Interviewer: A loop tryptophan, with aspartates nearby, marks a site on our target, a DUF7574 domain-containing protein.

The target sequence is: MNELSELETYNWATNQRLRLPGTEDWIEVAKLGDQGGYEWTDFNAYYSPSARRYFWHGDGGCSCNSWSDGLGSADDLQNGGRADLLRAWEEFAKEHTYSIGVTGYLDGVSTIKKFKEPK

The starting binder, a nanobody, is: QVQLQESGGGLVQAGGSLRLSCAASGRTSSLNAMGWFRQAPGKEREFVAAIIVNSGRTYDADSVKGRFAISRDNAKNTVYLQMNSLKPEDTAVYYCAASRGFRRIGLPSSYKYWGQGTQVTVSS

Backbone model:
Amino acid sequence: MNELSELETYNWATNQRLRLPGTEDWIEVAKLGDQGGYEWTDFNAYYSPSARRYFWHGDGGCSCNSWSDGLGSADDLQNGGRADLLRAWEEFAKEHTYSIGVTGYLDGVSTIKKFKEPK
Amino acid sequence: QVQLQESGGGLVQAGGSLRLSCAASGRTSSLNAMGWFRQAPGKEREFVAAIIVNSGRTYDADSVKGRFAISRDNAKNTVYLQMNSLKPEDTAVYYCAASRGFRRIGLPSSYKYWGQGTQVTVSS
């Protein structure tokens, strides 16, 4: 199982940190935006070889130490093909122009396009 | 961007039921969560229920668990709040809200888009 600690959540009912269900084979495609900088916006993208699909989410706001409590499984995330991911990145970047400039947008596009899907 | 329009509020006797609707329009394809909040006079806006758009996973506040159910029409950008066994303490303005994220779904500050609200009044 790839190490993606941001995909782990604490289950207080079982007193365990558990990997988000359905993400066990996920591979990181991109971690874009501020990623916890001064003005934080995060756009994280992944690829599942078994599903042959990309998964992603973008979020912004306060740099709180809380994890996304609205996530219960992989099915909660938006998903699709590479073209769908590129469209989602474009929309996210347009909404966050104050932290993602033209260079940041183009870097994200390059990162997503260069990702090599494992066979 | 995103516009939300609530409907279905009104006056109902204790023990009765109401169903609220929230129609979303505009750039809705990137929404991740939709929810309901309520605000009684002199109180802060409080979480009622939320639904994750893609999966249909739901979250309910303890105060309404078992009595209210949030749902979403897959064919429409419409979210519903079925309210059963209503009590006078459920009297409030109910607001629909939408978010492009998953963080802190029980907090009003996590939602960028809001409806105008619909009044629900439960009489003894």

How should I read the comparisons?

Designer: Every structure and binding effect is a computer prediction, not a measurement. Numbering is sequential along each chain, with no antibody scheme. Mutations are made in the binder, always on the best design so far.

Interviewer: Does S29Q+L31N+I52L+G101R, spanning all three CDR loops, improve binding?

Designer: The starting design has no reliable placement on the target, so its contacts are unknown. Predicted binding declines. The mutant is not reliably placed either, and no single mutation can be blamed.

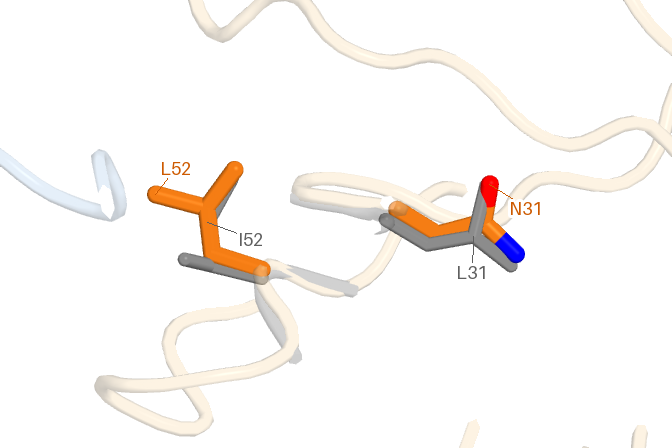
I52L and L31N, with the old binder overlaid on the new pose, old side chains gray and new ones orange; target residues, otherwise blue, are too distant to appear. In every panel, a dashed line is a polar contact in that particular model; the text goes by what most predictions agree on, which may be fewer bonds.

Interviewer: What does F102I, in CDR3, do to binding?

Designer: It weakens predicted binding. An aromatic ring gives way to a branched side chain, but there are no dependable contacts to explain the loss.

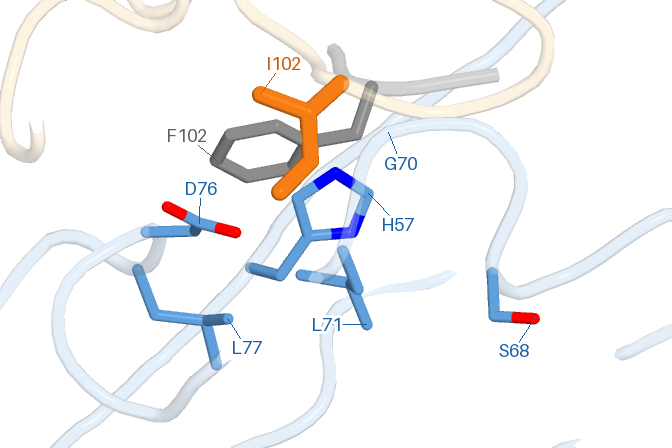
F102I with target residues including H57, L71 and D76.

Interviewer: Would S55E, in CDR2, bind better or worse?

Designer: Worse, by prediction. Glutamate adds length and negative charge, though its partners are uncertain.

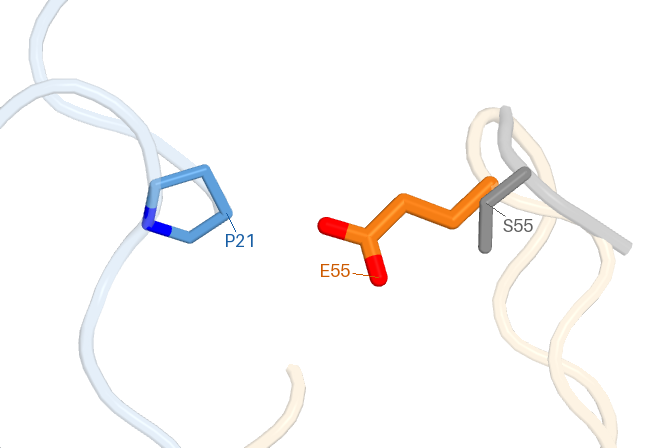
S55E with target P21, the old binder overlaid on the new pose.

Interviewer: Following A33V+N54R+R103N+R104Y, how does the binder compare?

Designer: It is predicted to bind worse. CDR1 gains bulk, CDR2 gains an arginine and CDR3 loses two, and these effects cannot be separated.

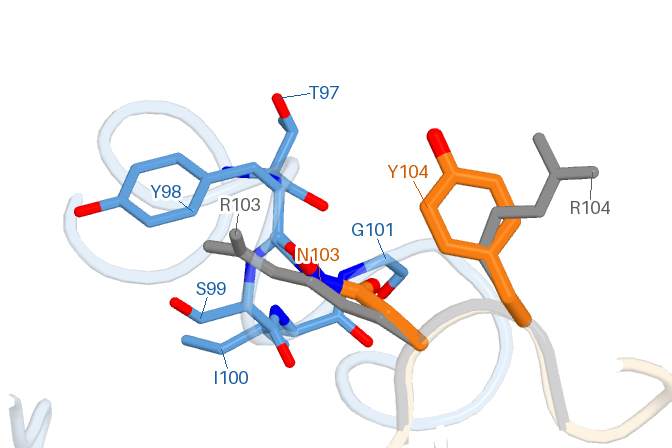
R103N and R104Y with target residues T97 to G101, the old binder overlaid on the new pose.

Interviewer: Does R57K, in CDR2, improve binding?

Designer: No, computed binding declines. Lysine keeps the positive charge, so arginine's reach or hydrogen-bonding geometry may matter.

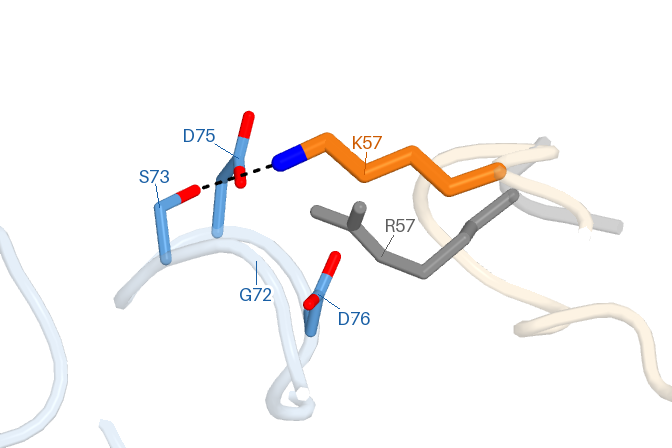
R57K with target G72, S73, D75 and D76.

Interviewer: What does Y59P do in the same loop?

Designer: It weakens modelled binding. Proline removes the aromatic ring and hydroxyl while constraining the backbone; any of these could be costly.

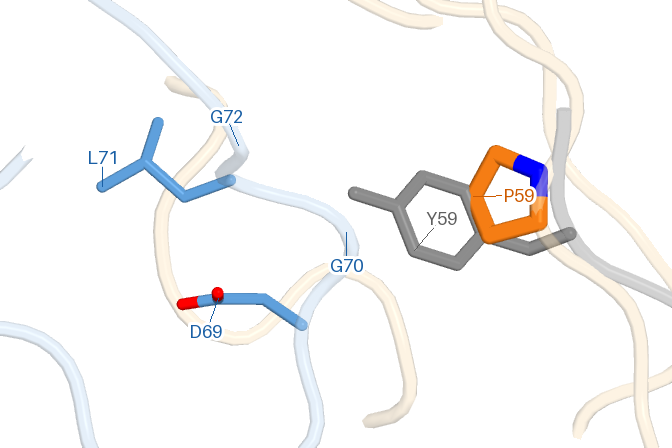
Y59P with target D69, G70, L71 and G72.

Interviewer: Would R57T bind better or worse?

Designer: Worse, in the prediction. Threonine is short and neutral, and since lysine also falls short, the position seems to want more than charge alone.

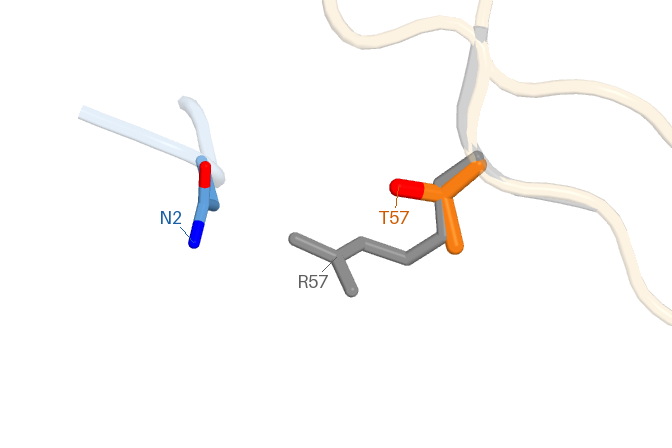
R57T with target N2, the old binder overlaid on the new pose.

Interviewer: How does the S55H mutant compare?

Designer: It is expected to bind worse. Histidine, like glutamate, is larger than serine, although the pose is too uncertain to show crowding.

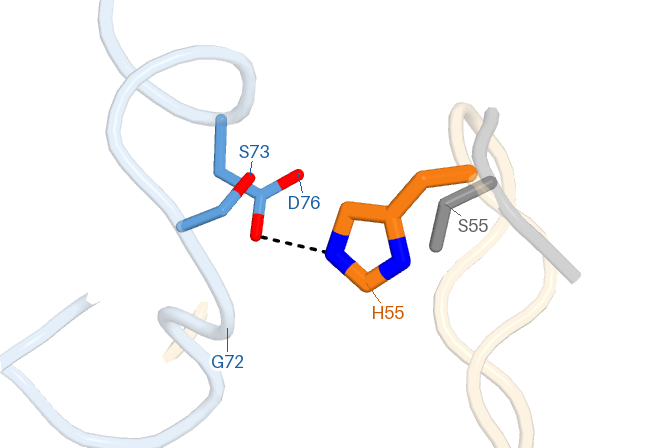
S55H with target G72, S73 and D76, the old binder overlaid on the new pose.

Interviewer: Is binding improved by R103H, in CDR3?

Designer: No, predicted binding falls. Histidine is shorter and mostly neutral, which may suit an acidic target less well.

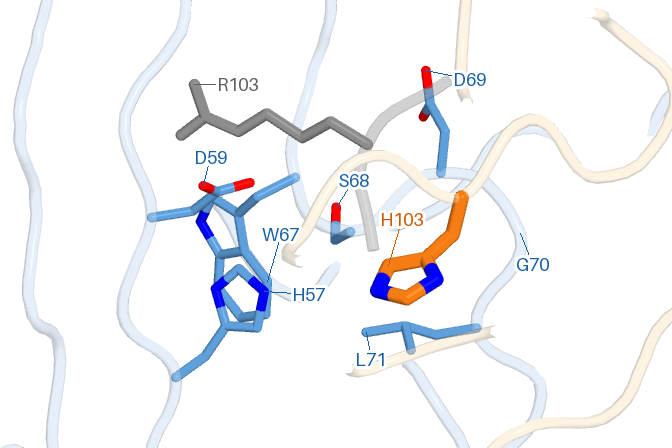
R103H with target residues including D59, W67 and D69.

Interviewer: What does S55Y do?

Designer: It weakens computed binding. Glutamate, histidine and tyrosine differ chemically but all add bulk, suggesting that this position prefers a small residue. The starting design remains the best so far.

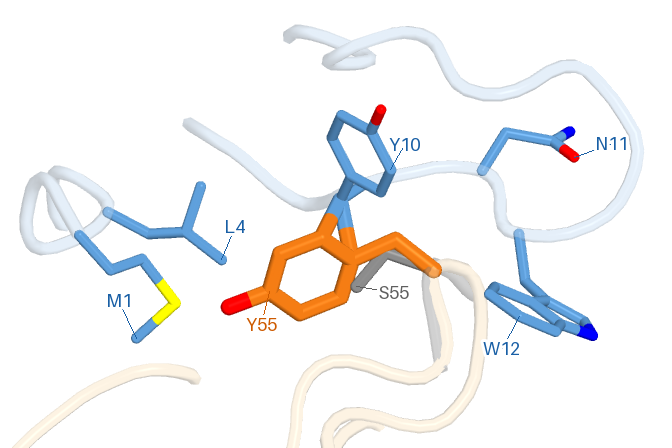
S55Y with target residues including L4, Y10 and W12, the old binder overlaid on the new pose.

Interviewer: Would S30I, in CDR1, bind better or worse?

Designer: The serine has no assignable contacts. The mutant is predicted to bind better and becomes the best design so far. There is now a credible pose, with binder I30 resting against target E91, F92 and E95. Isoleucine probably suits this helix because the phenylalanine ring and the glutamates' carbon stems offer a nonpolar surface.

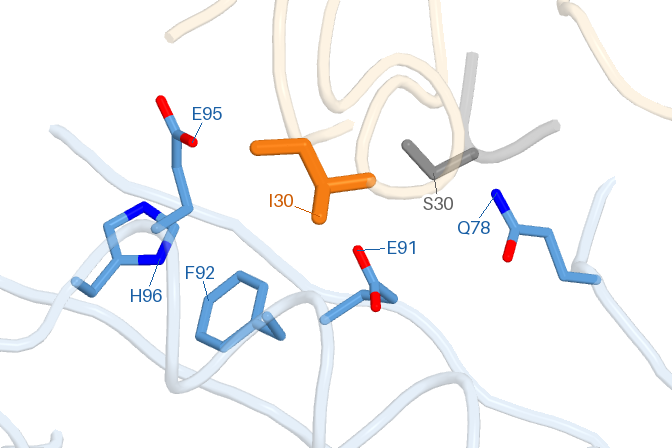
S30I with target residues including E91, F92 and E95.

Interviewer: Following R100T, in CDR3, how does the binder compare?

Designer: The arginine lies against target H96 and hydrogen-bonds to it. The mutant binds better in the prediction, so the mutation is kept. Binder T100 instead hydrogen-bonds to the backbone of target G58. A shorter side chain may let CDR3 settle closer to that strand.

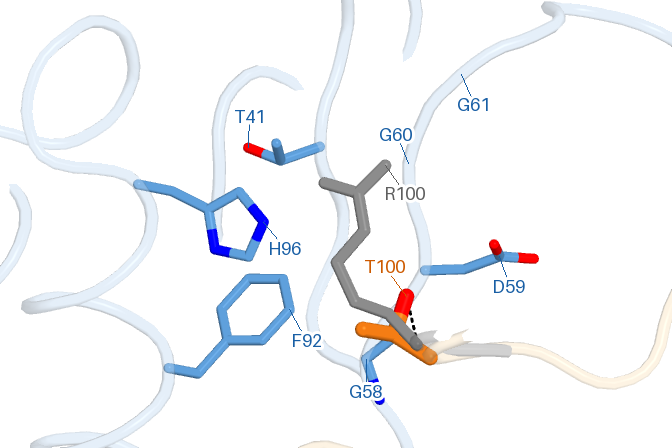
R100T with target residues including G58, D59 and H96.

Interviewer: Does F102L+R104G+G106R+S109A, all in CDR3, improve binding?

Designer: Beforehand, binder F102 nestles against target H57, G70, L71, D76 and L77, sharing a backbone hydrogen bond with G70. Binder R104 hydrogen-bonds to target S66 and, through its backbone, D69. Binder G106 and S109 have no lasting contacts.

Predicted binding improves, and all four mutations carry forward. Binder L102 sits against target H57, L71 and D76, its backbone hydrogen-bonding to H57. The others only graze the surface: G104 at target S66 and D69, R106 at target D69, and A109 at target C62. The backbone of binder G101 gains a hydrogen bond to target D59, while binder N32 loses its hydrogen bond to target Q78, and binder I52 and R103 lose their packing against target G70 and S68, respectively. The loop may be reseating as a whole, so no mutation earns the credit alone.

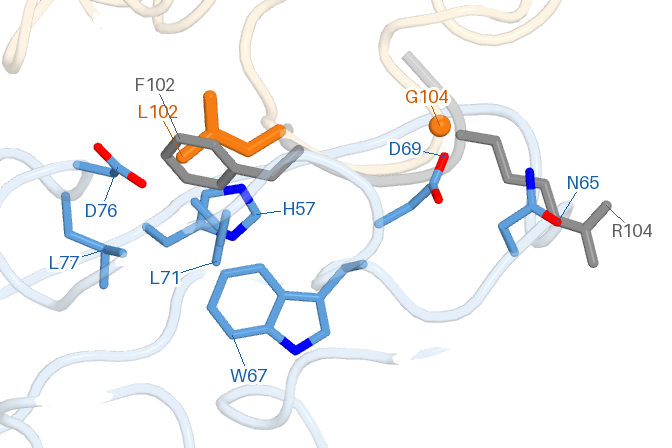
F102L and R104G with target residues including H57, W67, D69 and L71.

Interviewer: What does G101S do to binding?

Designer: The glycine has that backbone hydrogen bond to target D59. Predicted binding holds about steady, so glycine stays. Serine touches and hydrogen-bonds to the same aspartate, binder R103 also leans on it, and binder T100 gains a hydrogen bond to the backbone of target G60. The cost of stripping water from polar groups may offset the added contacts.

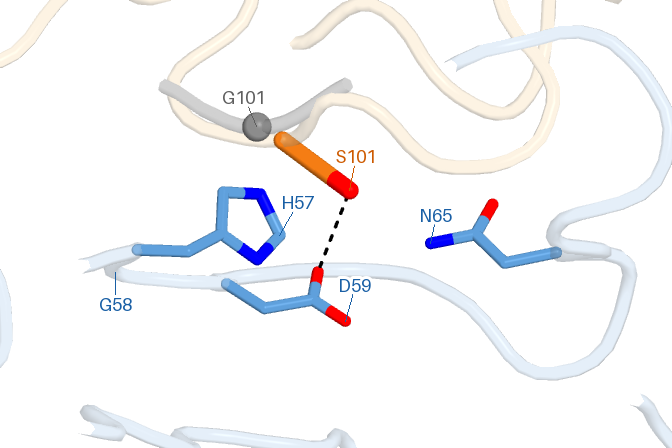
G101S with target H57, G58, D59 and N65.

Interviewer: Would V53L, in CDR2, bind better or worse?

Designer: The valine makes no consistent contact with the target. The mutant is predicted to bind better and becomes the best design so far. Leucine makes no consistent contact either, and binder R27 loses its packing against target E95, so the contacts do not explain the gain.

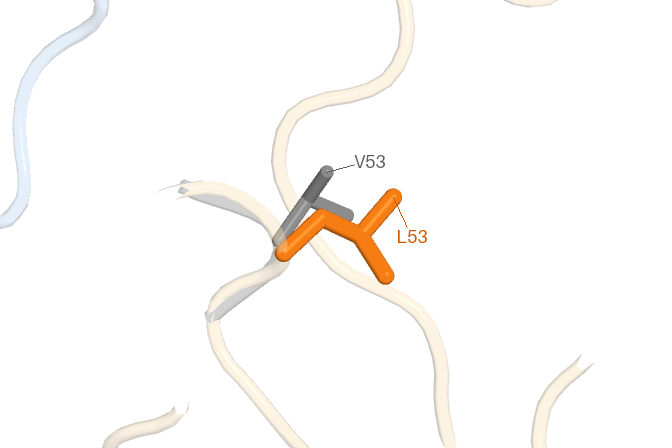
V53L, with no target residue near enough to be drawn.

Interviewer: Following K112I, in CDR3, how does the binder compare?

Designer: The lysine only brushes target E95, H96 and Y98. Modelled binding is worse, so lysine stays. Isoleucine just reaches target G60. Binder R57 gains a hydrogen bond to target S73, but the backbones of binder S29 and L31 lose theirs to target Q78. Binder R27 stops packing against target E91 and sits near the like-charged target K94. Lysine's charge may help orient the binder over this acidic surface despite little direct contact.

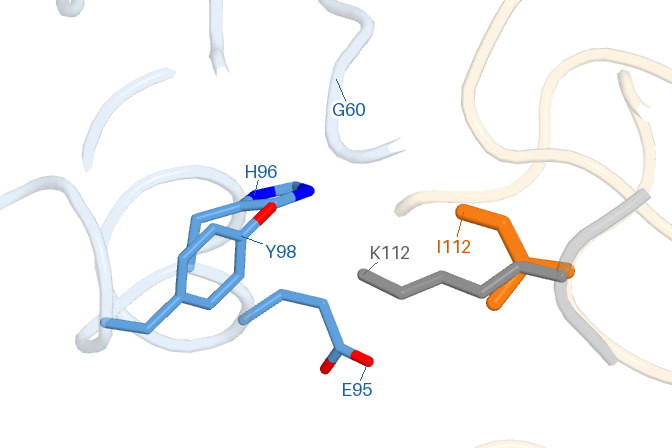
K112I with target G60, E95, H96 and Y98.

Interviewer: Does K112D improve binding?

Designer: It replaces the same lightly touching lysine. Predicted binding declines, and the mutation is dropped. Aspartate skims target G60, binder R27 loses its packing against target E91, and binder R103 loses a salt bridge to target D59. Both replacements remove a positive charge, which supports an electrostatic explanation without proving it.

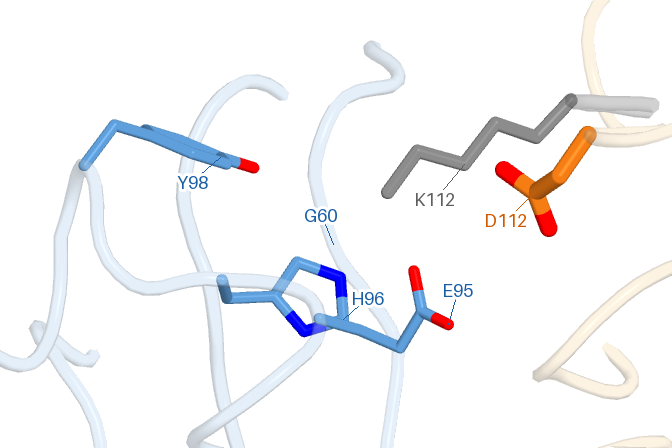
K112D with target G60, E95, H96 and Y98.

Interviewer: Which design is best overall?

Designer: The one carrying S30I+V53L+R100T+F102L+R104G+G106R+S109A. It is predicted to bind far better than the start, with a confidently modelled interface.

Its sequence is: QVQLQESGGGLVQAGGSLRLSCAASGRTSILNAMGWFRQAPGKEREFVAAIILNSGRTYDADSVKGRFAISRDNAKNTVYLQMNSLKPEDTAVYYCAASTGLRGIRLPASYKYWGQGTQVTVSS

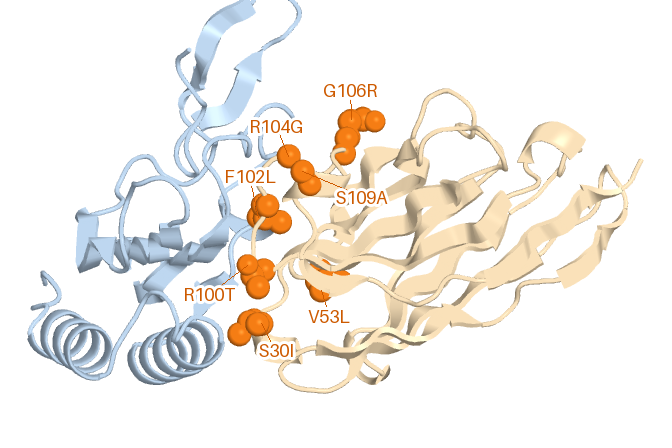
The final complex, with the target pale blue, the binder pale orange and side chains that differ from the start as orange spheres.

Interviewer: What does this target want from a binder?

Designer: The predictions favor arginines facing its acidic residues. Salt bridges join binder R27 to target E91 and E95, binder R57 to target D76, binder R103 to target D42 and D59, and binder R106 to target D69.

They also favor nonpolar side chains on the helix and beside the loop tryptophan, target W67. Binder I30 rests on target E91 and E95, while binder L102 fits against target H57, W67 and L71. Binder R103 lies against the tryptophan too. Leucine is preferred to valine at binder position 53, for no evident reason.

Compact polar residues supply hydrogen bonds: binder S55 to target D76, binder T100 now to target D59, and binder N54 to the target backbone at D75 and L77. Binder Y59 bonds to the backbone of target G70, and the CDR1 backbone to target Q78.

The predictions argue against enlarging binder S55, replacing R57 even with lysine, putting proline at 59 or isoleucine at 102, and giving up the positive charge at 103 or 112. Except for position 112, those warnings come from designs with uncertain poses, although the final contacts are consistent with them.